# Redesigning a nanobody against arsenate reductase, swap by swap

The target is arsenate reductase (glutaredoxin) from Salinicola, possibly one domain of it.

Target sequence: MPTLTLYHNSRCSKSREALALLESRGVEVIERRYLNDPLSREELEGLALRLGDDADQILRREETEWQMRGIDEPTRAQIIDAIVEHPRLMQRPIADDGEYAVVGRPPQAVLQLI

Starting nanobody, with both chains numbered sequentially from their first residue: QVQLQESGGGLVQAGGSLRLSCAASGNISSFSTYGWYRQAPGKEREFVAGIGGDRTIEADSVKGRFTISRDNAKNTVYLQMNSLKPEDTAVYYCAATYYYDIDEYWGQGTQVTVSS

Modelled complex:
């Protein structure tokens, strides 16, 4: 079975559900607790590439910290800058097999990688 | 732990004014970010205004009519709503975020109804 990285916040119910789904399938999961161990700009750029057409979903747009920037049509660079500055703006959960990544909303979407 | 309580909603005639209050309790610093949101029946919740640090922003739909402010001594954020329109009818929610790695907290909401 493949080893997946899960970008995870244990206080998020969807993040916990995604982890449980992967573990129930026997997947070895590396948990990246991105709030305690934030992603670098380079890591976020790579993750956005692996998300493909869903790359802009890496940002939690509903957050007041994002809304305060007042940006209507953000560039990828502006999105990544915001997450580097405020890691809490990063969407979770995200599953990543090193080649492809998927946002786990709904949590079952992470199963696409297995 | 943060508790948010909205107040100041009610029924008002078009063209009138209301001031909403969001009182925060618990150990929340003056550097927290606060936002006002609203949700009309059958519509998605939308951002209305936000305040964090020395910065404020009001959504384009309310700019010039609504002003967000805060009183740090009272841990209270206000939304001054002027020139109210029937389209402003909604449940208004206050949201707040601790300075670091803290989930966004939400109040229960206060109803604003603007009659024509």
């Amino acid at each position: 079975m493949p080893t997946l990285t899960l970008y995870h916040n244990s206080r998020c119910s969807k993040s916990r559900e995604a982890l449980a789904l992967l573990e129930s399938r026997g997947v070895e999961v590396i948990e990246r607790r991105y709030l305690n161990d934030p992603l670098s700009r380079e890591e976020l750029e790579g993750l956005a590439l692996r998300l493909g057409d869903d790359a802009d979903q890496i940002l939690r747009r509903e957050e007041t910290e994002w809304q305060m920037r007042g940006i209507d049509e953000p560039t990828r660079a502006q999105i990544i800058d915001a997450i580097v500055e405020h890691p809490r703006l990063m969407q979770r959960p995200i599953a990543d097999d090193g080649e492809y990544a998927v946002v786990g909303r709904p949590p079952q979407a992470v199963l696409q990688l297995i | 732990q943060v508790q948010l309580q909205e107040s100041g909603g009610g029924l008002v005639q078009a063209g009138g004014s209301l001031r909403l209050s969001c009182a925060a309790s618990g150990n929340i610093s003056s550097f927290s970010t606060y936002g006002w949101y609203r949700q009309a029946p059958g519509k998605e919740r939308e951002f209305v205004a936000g305040i964090g640090g020395d910065r404020t922003i009001e959504a384009d739909s309310v700019k010039g009519r609504f002003t967000i402010s805060r009183d740090n001594a009272k841990n209270t954020v206000y939304l001054q709503m002027n020139s109210l329109k029937p389209e402003d009818t909604a449940v208004y929610y206050c949201a707040a975020t601790y300075y670091y790695d803290i989930d966004e907290y939400w109040g229960q909401g206060t109803q604003v109804t603007v009659s024509s």

Everything below, structures and outcomes alike, is computed by a model; none of it has been measured in a lab.

## R to N at position 55, I to R at position 57, T to S at position 97

The first two swaps sit in CDR2 and the third in CDR3. The starting nanobody has no reliable placement on the target, so nobody can say what the old residues touched.

This candidate is predicted to stabilize the complex by a large margin, and all three swaps are kept. The model now settles on one placement. In it, R57 lies against the target's M68 and G70, N55 grazes M68, and S97 grazes R88. R57 has the most contact of the three, perhaps because its long side chain has the reach, but the swaps came together and can't be ranked.

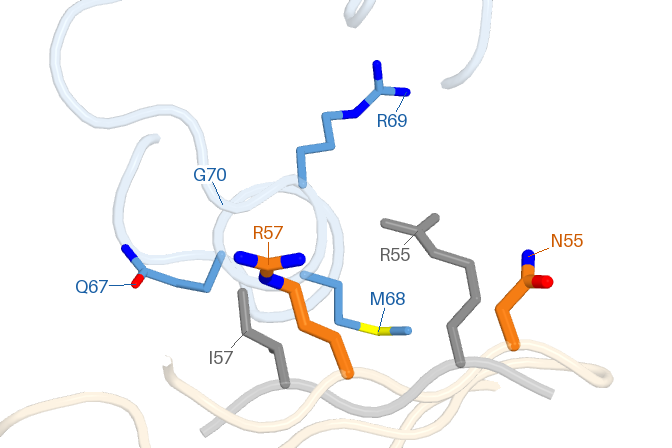
I to R at position 57 and R to N at position 55, with the old side chains in gray, the new ones in orange and the target's Q67, M68, R69 and G70 in blue. Only one of the repeated predictions is pictured each time, with dashes for its possible hydrogen bonds; the discussion ignores those that don't recur across predictions.

## G to L at position 52, I to A at position 102

In the parent sequence, G52 (CDR2) only grazes the target's M68. I102 (CDR3) packs against N9, R11 and R92, and its backbone hydrogen-bonds to R60.

The modelled interface improves, and both swaps join the parent sequence. L52 now packs on E65 and M68. A102 touches R11 and C12, and its backbone bonds to both R60 and R92. Nearby, Y99 gains contact with R88, and the Y100 backbone bonds to N9. A likely contributor is the greasy leucine meeting the greasy M68, though the pair can't be separated.

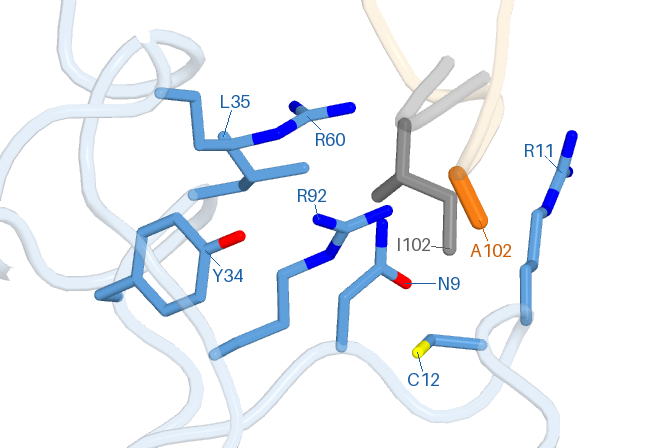
I to A at position 102, beside the target's N9, R11, C12, Y34, L35, R60 and R92.

## G to K at position 50, Y to W at position 99

G50 (CDR2) lightly touches the target's T64 and M68. Y99 (CDR3) packs on L35 and R88, with a backbone hydrogen bond to R88.

The candidate is expected to be a much weaker binder, so the parent sequence stands. The model no longer finds a dependable placement, which leaves no new contacts to read. One possible reason is size: lysine puts a long side chain where glycine had none. The tryptophan may share the blame.

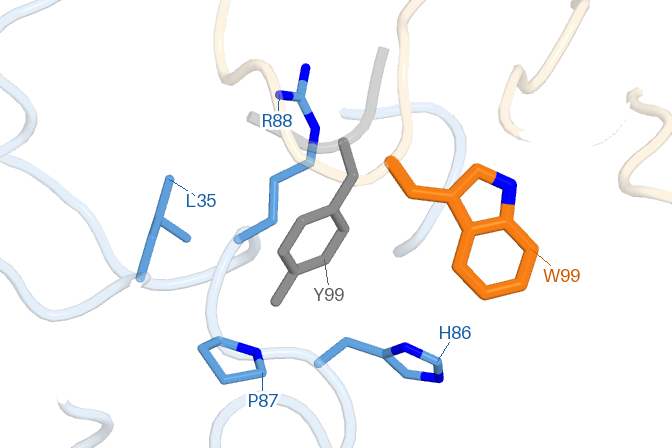
Y to W at position 99, laid onto the parent's pose, with the target's L35, H86, P87 and R88.

## Y to R at position 99

This is a single swap at the same tyrosine, which still packs on the target's L35 and R88 and bonds to R88 through its backbone.

The prediction barely moves: the complex is neither stabilized nor destabilized to any real degree, and the parent sequence is retained. R99 trades the old contacts for a side-chain hydrogen bond to the backbone of E85. Meanwhile Y100 loses its bond to N9 and its packing on L35. Gains and losses may simply cancel.

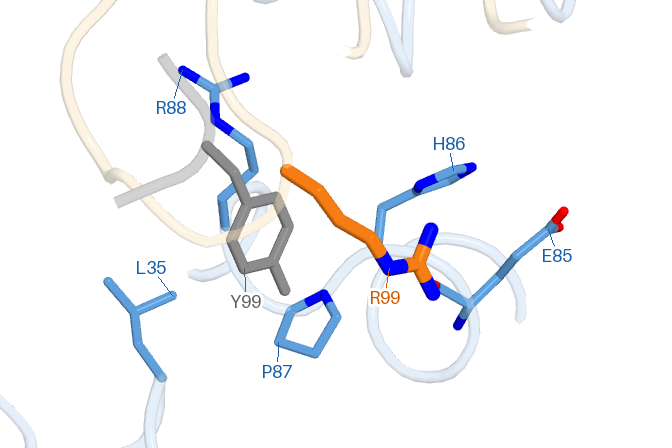
Y to R at position 99, with the target's L35, E85, H86, P87 and R88.

## T to Q at position 33, G to E at position 35, A to L at position 102

Two swaps fall in CDR1 and one in CDR3. T33 packs on the target's T64 and E65, G35 brushes T64, and A102 touches R11 and C12 while its backbone bonds to R60 and R92.

Here the complex is predicted to be strongly destabilized, and the swaps are dropped. No trustworthy placement survives. The new glutamate at 35 would sit in a region that holds the target's acidic E65, so charge repulsion is a plausible factor, but any of the three could be responsible.

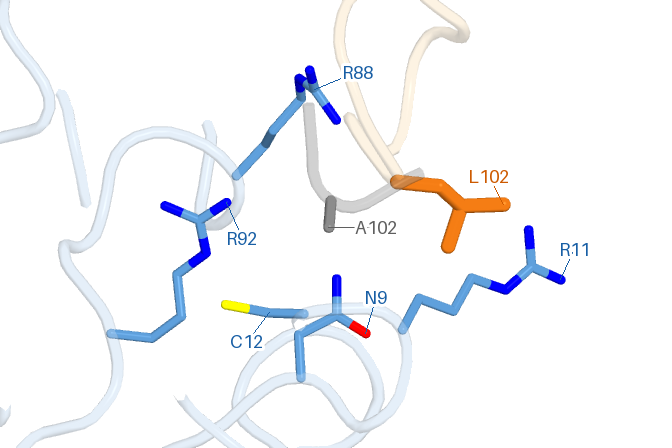
A to L at position 102, laid onto the parent's pose, with the target's N9, R11, C12, R88 and R92.

## T to E at position 33, Y to W at position 99, A to D at position 102

The same T33 and A102 change again, along with Y99, whose contacts are with the target's L35 and R88.

The modelled interface deteriorates, and the parent sequence carries on. This is instructive, because the new contacts look rich. D102 forms a salt bridge with R92 and hydrogen bonds to N9 and Y34, while E33 pairs with R88. But E33 also sits near the acidic E63 and E65, W99 keeps only a light touch on R88, and L52 no longer packs on E65. The like charges around E33 may offset some of the gains.

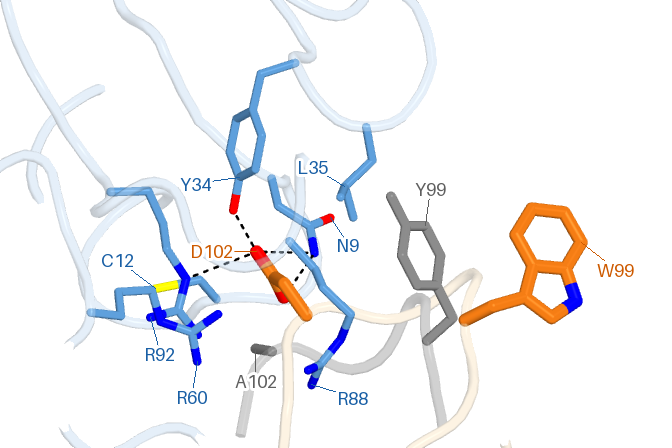
A to D at position 102 and Y to W at position 99, with the target's N9, C12, Y34, L35, R60, R88 and R92.

## G to L at position 35, A to Y at position 102, D to W at position 103

G35 brushes the target's T64, and A102 has the contacts already described. D103 (CDR3) forms salt bridges with two target arginines, R60 and R92.

A far weaker binder is expected, and none of the swaps is adopted. The placement is lost altogether. Replacing D103 with tryptophan removes the negative charge that faced two positive ones, which probably hurts, although two bulky additions came with it.

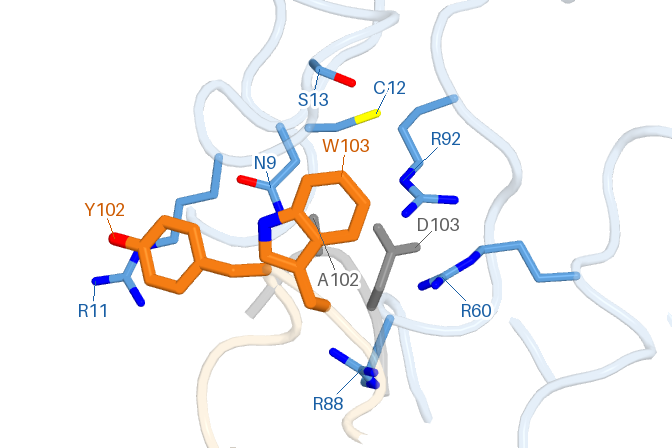
A to Y at position 102 and D to W at position 103, laid onto the parent's pose, with the target's N9, R11, C12, S13, R60, R88 and R92.

## D to E at position 101

A lone swap in CDR3. D101 forms a salt bridge with the target's R11, and its backbone bonds to R88.

The complex is predicted to be more stable, and E101 enters the parent sequence. Oddly, the salt bridge to R11 disappears, leaving the backbone bond to R88. Elsewhere, T33 gains a hydrogen bond to E65, L52 reaches H86, and the Y99 side chain bonds to the backbone of E85. The benefit may come from these neighbors, but the contacts don't settle it.

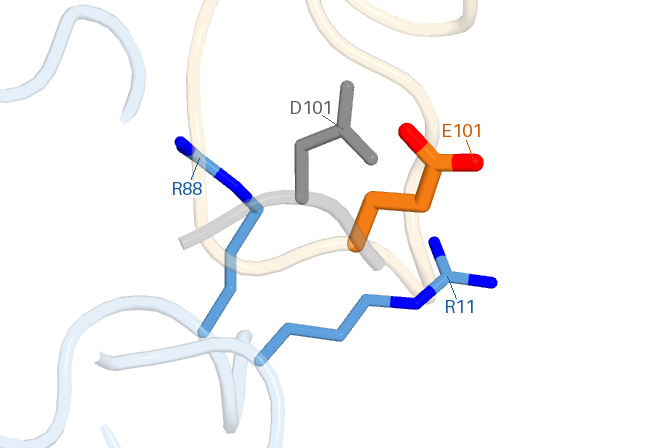
D to E at position 101, with the target's R11 and R88.

## T to A at position 33, T to I at position 56, Y to V at position 98

T33 (CDR1) packs on the target's T64 and E65 and hydrogen-bonds to E65. T56 (CDR2) grazes M68, and Y98 (CDR3) grazes R88.

This candidate is expected to be a stronger binder, and all three swaps are kept. A33 still packs on T64 and E65 but can no longer make the side-chain bond. S32 next door now bonds to E65 instead, and S97 packs on R88. I56 and V98 touch what their predecessors touched. The handover to S32 may make the threonine's hydroxyl dispensable, though the trio can't be untangled.

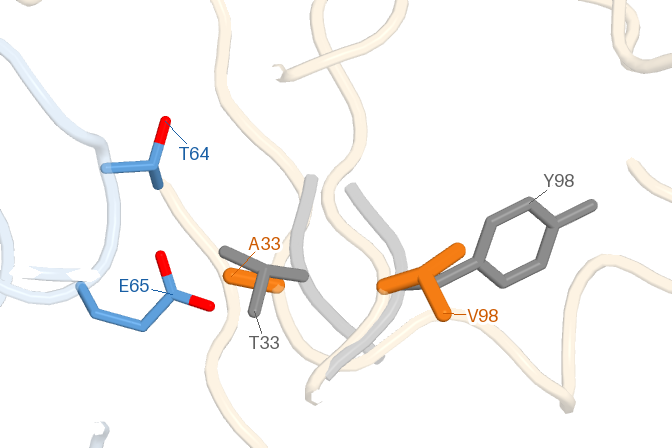
T to A at position 33 and Y to V at position 98, with the target's T64 and E65.

## A to S at position 33, Y to F at position 34, N to Q at position 55

A33 packs on the target's T64 and E65. Y34 brushes T64, and N55 brushes M68.

The prediction is for a less stable complex, so the parent sequence is unchanged. S33 keeps T64 but loses E65, while F34 and Q55 touch what the old residues did. Y99 also loses its bond to E85 and its packing on P87. E101 regains the salt bridge to R11, evidently not enough to compensate. The direct contacts change too little to name a cause.

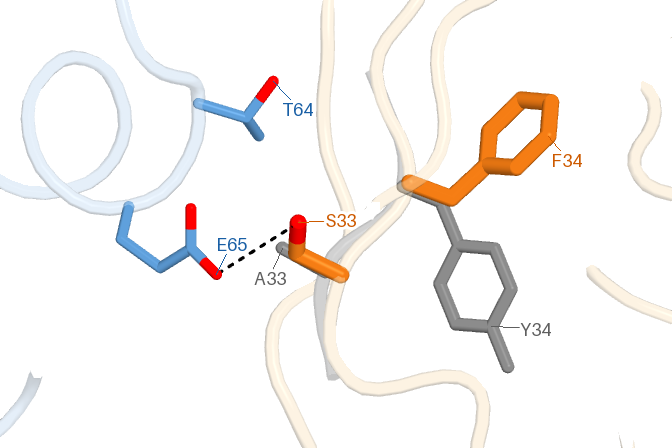
A to S at position 33 and Y to F at position 34, with the target's T64 and E65.

## L to Y at position 52, S to E at position 97, E to N at position 104

L52 packs on the target's E65, M68 and H86. S97 bonds to E65 and packs on R88. E104 (CDR3) hydrogen-bonds to T64, despite lying near the acidic E63 and E65.

The modelled interface deteriorates badly, and the parent sequence holds. Y52 keeps all three of its predecessor's contacts. E97 bonds to T64 and pairs with R88, but it crowds E63 and E65; N104 bonds to E63 and R88 instead of T64. Repulsion around E97 is a fair guess, with the other two swaps as possible accomplices.

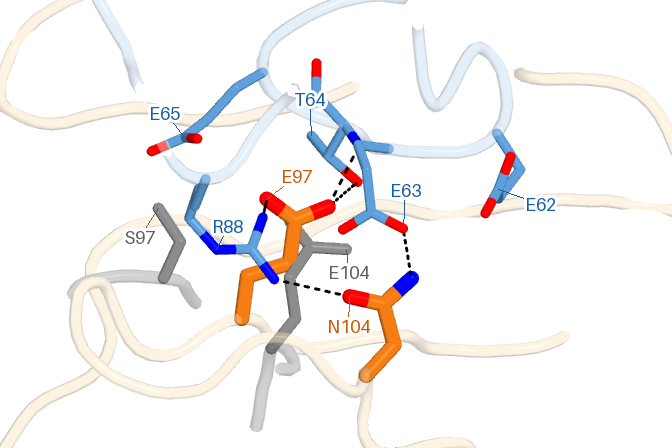
S to E at position 97 and E to N at position 104, with the target's E62, E63, T64, E65 and R88.

## G to N at position 50, Y to I at position 100

G50 lightly touches the target's M68, and Y100 (CDR3) lightly touches L35.

The complex is predicted to be heavily destabilized, and both swaps are discarded. The model can't place the binder with any confidence. Asparagine adds bulk at a glycine and isoleucine removes an aromatic ring; either change could matter.

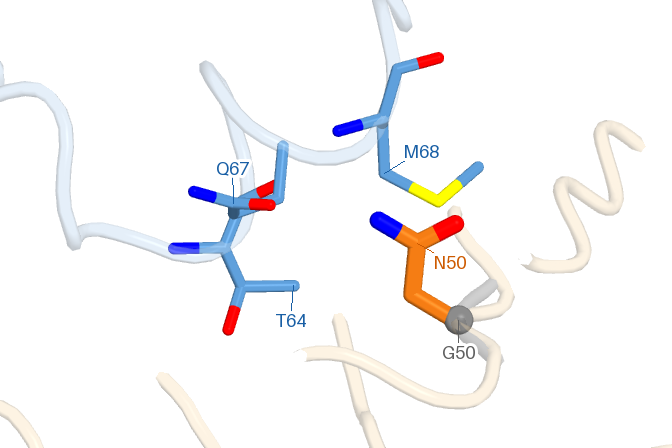
G to N at position 50, laid onto the parent's pose, with the target's T64, Q67 and M68.

## R to L at position 57, Y to D at position 99, A to E at position 102

The R57 side chain bonds to the backbone of the target's Q67 and packs on M68 and G70. Y99 bonds to the backbone of E85 and packs on P87. A102 bonds to R60 and R88 through its backbone.

A much weaker binder is expected, and the parent sequence stays. E102 does gain a salt bridge to R92 and a bond to N9. Against that, L57 keeps only M68, D99 bonds to H86 but sits near the acidic E65, and L52 loses E65 and H86. Leucine can't replace arginine's polar bond, which may be part of the loss.

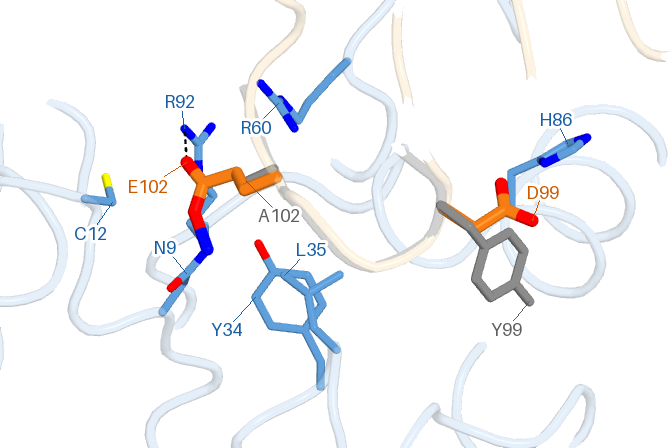
A to E at position 102 and Y to D at position 99, with the target's N9, C12, Y34, L35, R60, H86 and R92.

## Y to F at position 99, A to S at position 102, D to Q at position 103

Y99 and A102 have the contacts just given, and D103 pairs with the target's R60 and R92.

The modelled interface worsens, and nothing is carried forward. F99 has no steady contact with the target. S102 adds hydrogen bonds to N9 and R92, while Q103 merely grazes R60 and R88. Glutamine is uncharged, so it can't form the salt bridges aspartate did, a likely cost.

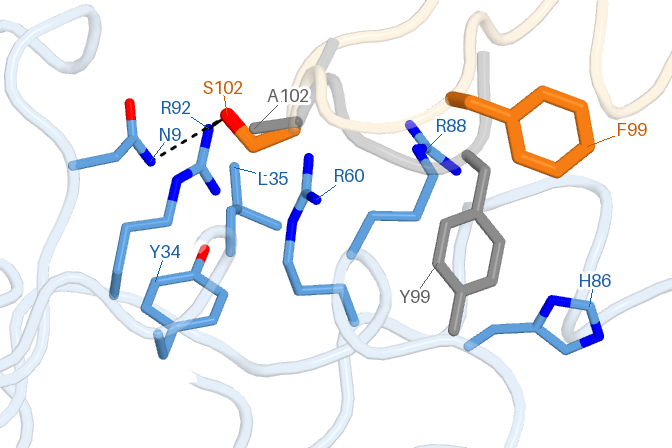
A to S at position 102 and Y to F at position 99, with the target's N9, Y34, L35, R60, H86, R88 and R92.

## G to L at position 50, A to G at position 102

G50 grazes the target's M68, and the A102 backbone bonds to R60 and R88.

The complex is predicted to be far less stable, and the parent sequence remains. Once more there is no dependable placement. Added bulk at position 50 is one candidate cause; the extra flexibility of glycine at 102 is another.

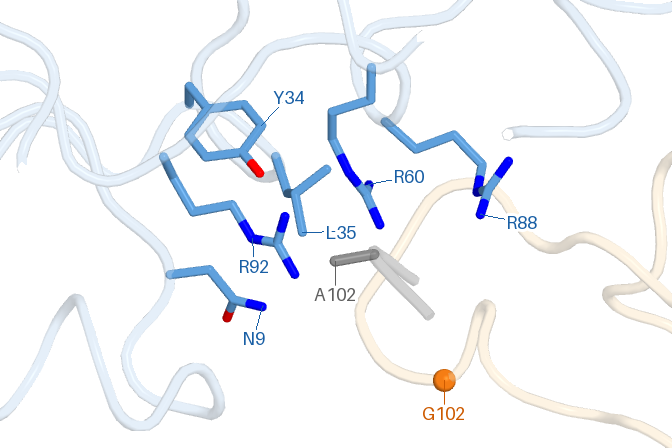
A to G at position 102, laid onto the parent's pose, with the target's N9, Y34, L35, R60, R88 and R92.

## G to R at position 50, I to R at position 51, Y to L at position 100

G50 and I51 (CDR2) both graze the target's M68, and Y100 grazes L35.

This too is expected to be a far weaker binder, and the swaps are rejected. The placement dissolves. Two large, charged side chains in place of a glycine and a greasy isoleucine could well disrupt the fit, though Y100 changed as well.

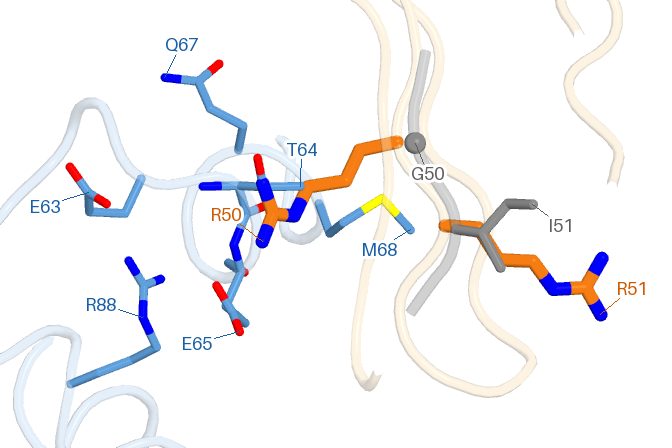
G to R at position 50 and I to R at position 51, laid onto the parent's pose, with the target's E63, T64, E65, Q67, M68 and R88.

## The best design overall

The best candidate is the one that brought in A33, I56 and V98, on top of all the swaps kept before it. It is predicted to bind far more strongly than the starting nanobody.

Final sequence: QVQLQESGGGLVQAGGSLRLSCAASGNISSFSAYGWYRQAPGKEREFVAGILGDNIREADSVKGRFTISRDNAKNTVYLQMNSLKPEDTAVYYCAASVYYEADEYWGQGTQVTVSS

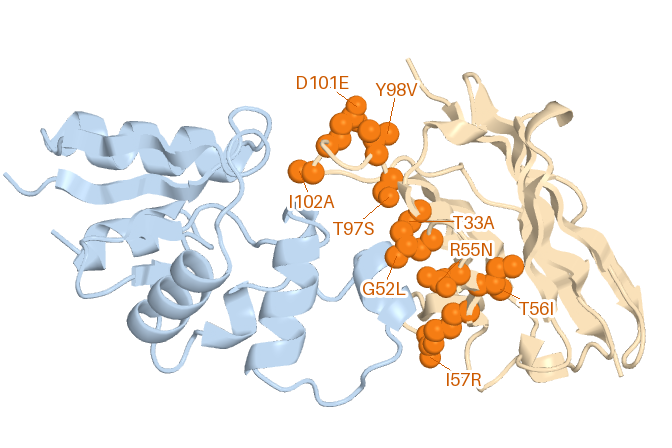
The whole final complex, with the target in pale blue, the binder in pale orange and the side chains that differ from the start as orange spheres.

## What this target wants from a binder

The predictions favor a greasy side chain at position 52, where leucine packs on the target's M68, E65 and H86. They favor arginine at 57, which reaches M68, G70 and the backbone of Q67. Its one replacement, leucine, fared badly, but in company.

In CDR3, an acid at 103 suits the target's R60 and R92, and both candidates that removed it did worse. Glutamate at 101 has the cleanest support, since it was swapped alone, even though its contacts don't explain the gain. Glutamate at 104 bonds to T64 and is best left in place. Acids are not welcome everywhere, however: near E63 and E65, new ones at 33, 97 and 99 all appeared in losing candidates.

Position 102 seems to work mainly through its backbone, so a small alanine is enough. Leucine, tyrosine, aspartate, glutamate, serine and glycine all lost there, always alongside other swaps. At 99, tyrosine is a sound default; arginine alone was about equal, while tryptophan, aspartate and phenylalanine lost in groups. Tyrosine at 100 also looks worth keeping.

Finally, leave the glycines at 50 and 35 alone. Every larger residue tried at either one came with a large predicted loss, though never as a lone swap. The broader lesson is that extra salt bridges and hydrogen bonds did not guarantee a better prediction: several losing candidates gained them while giving up contacts elsewhere.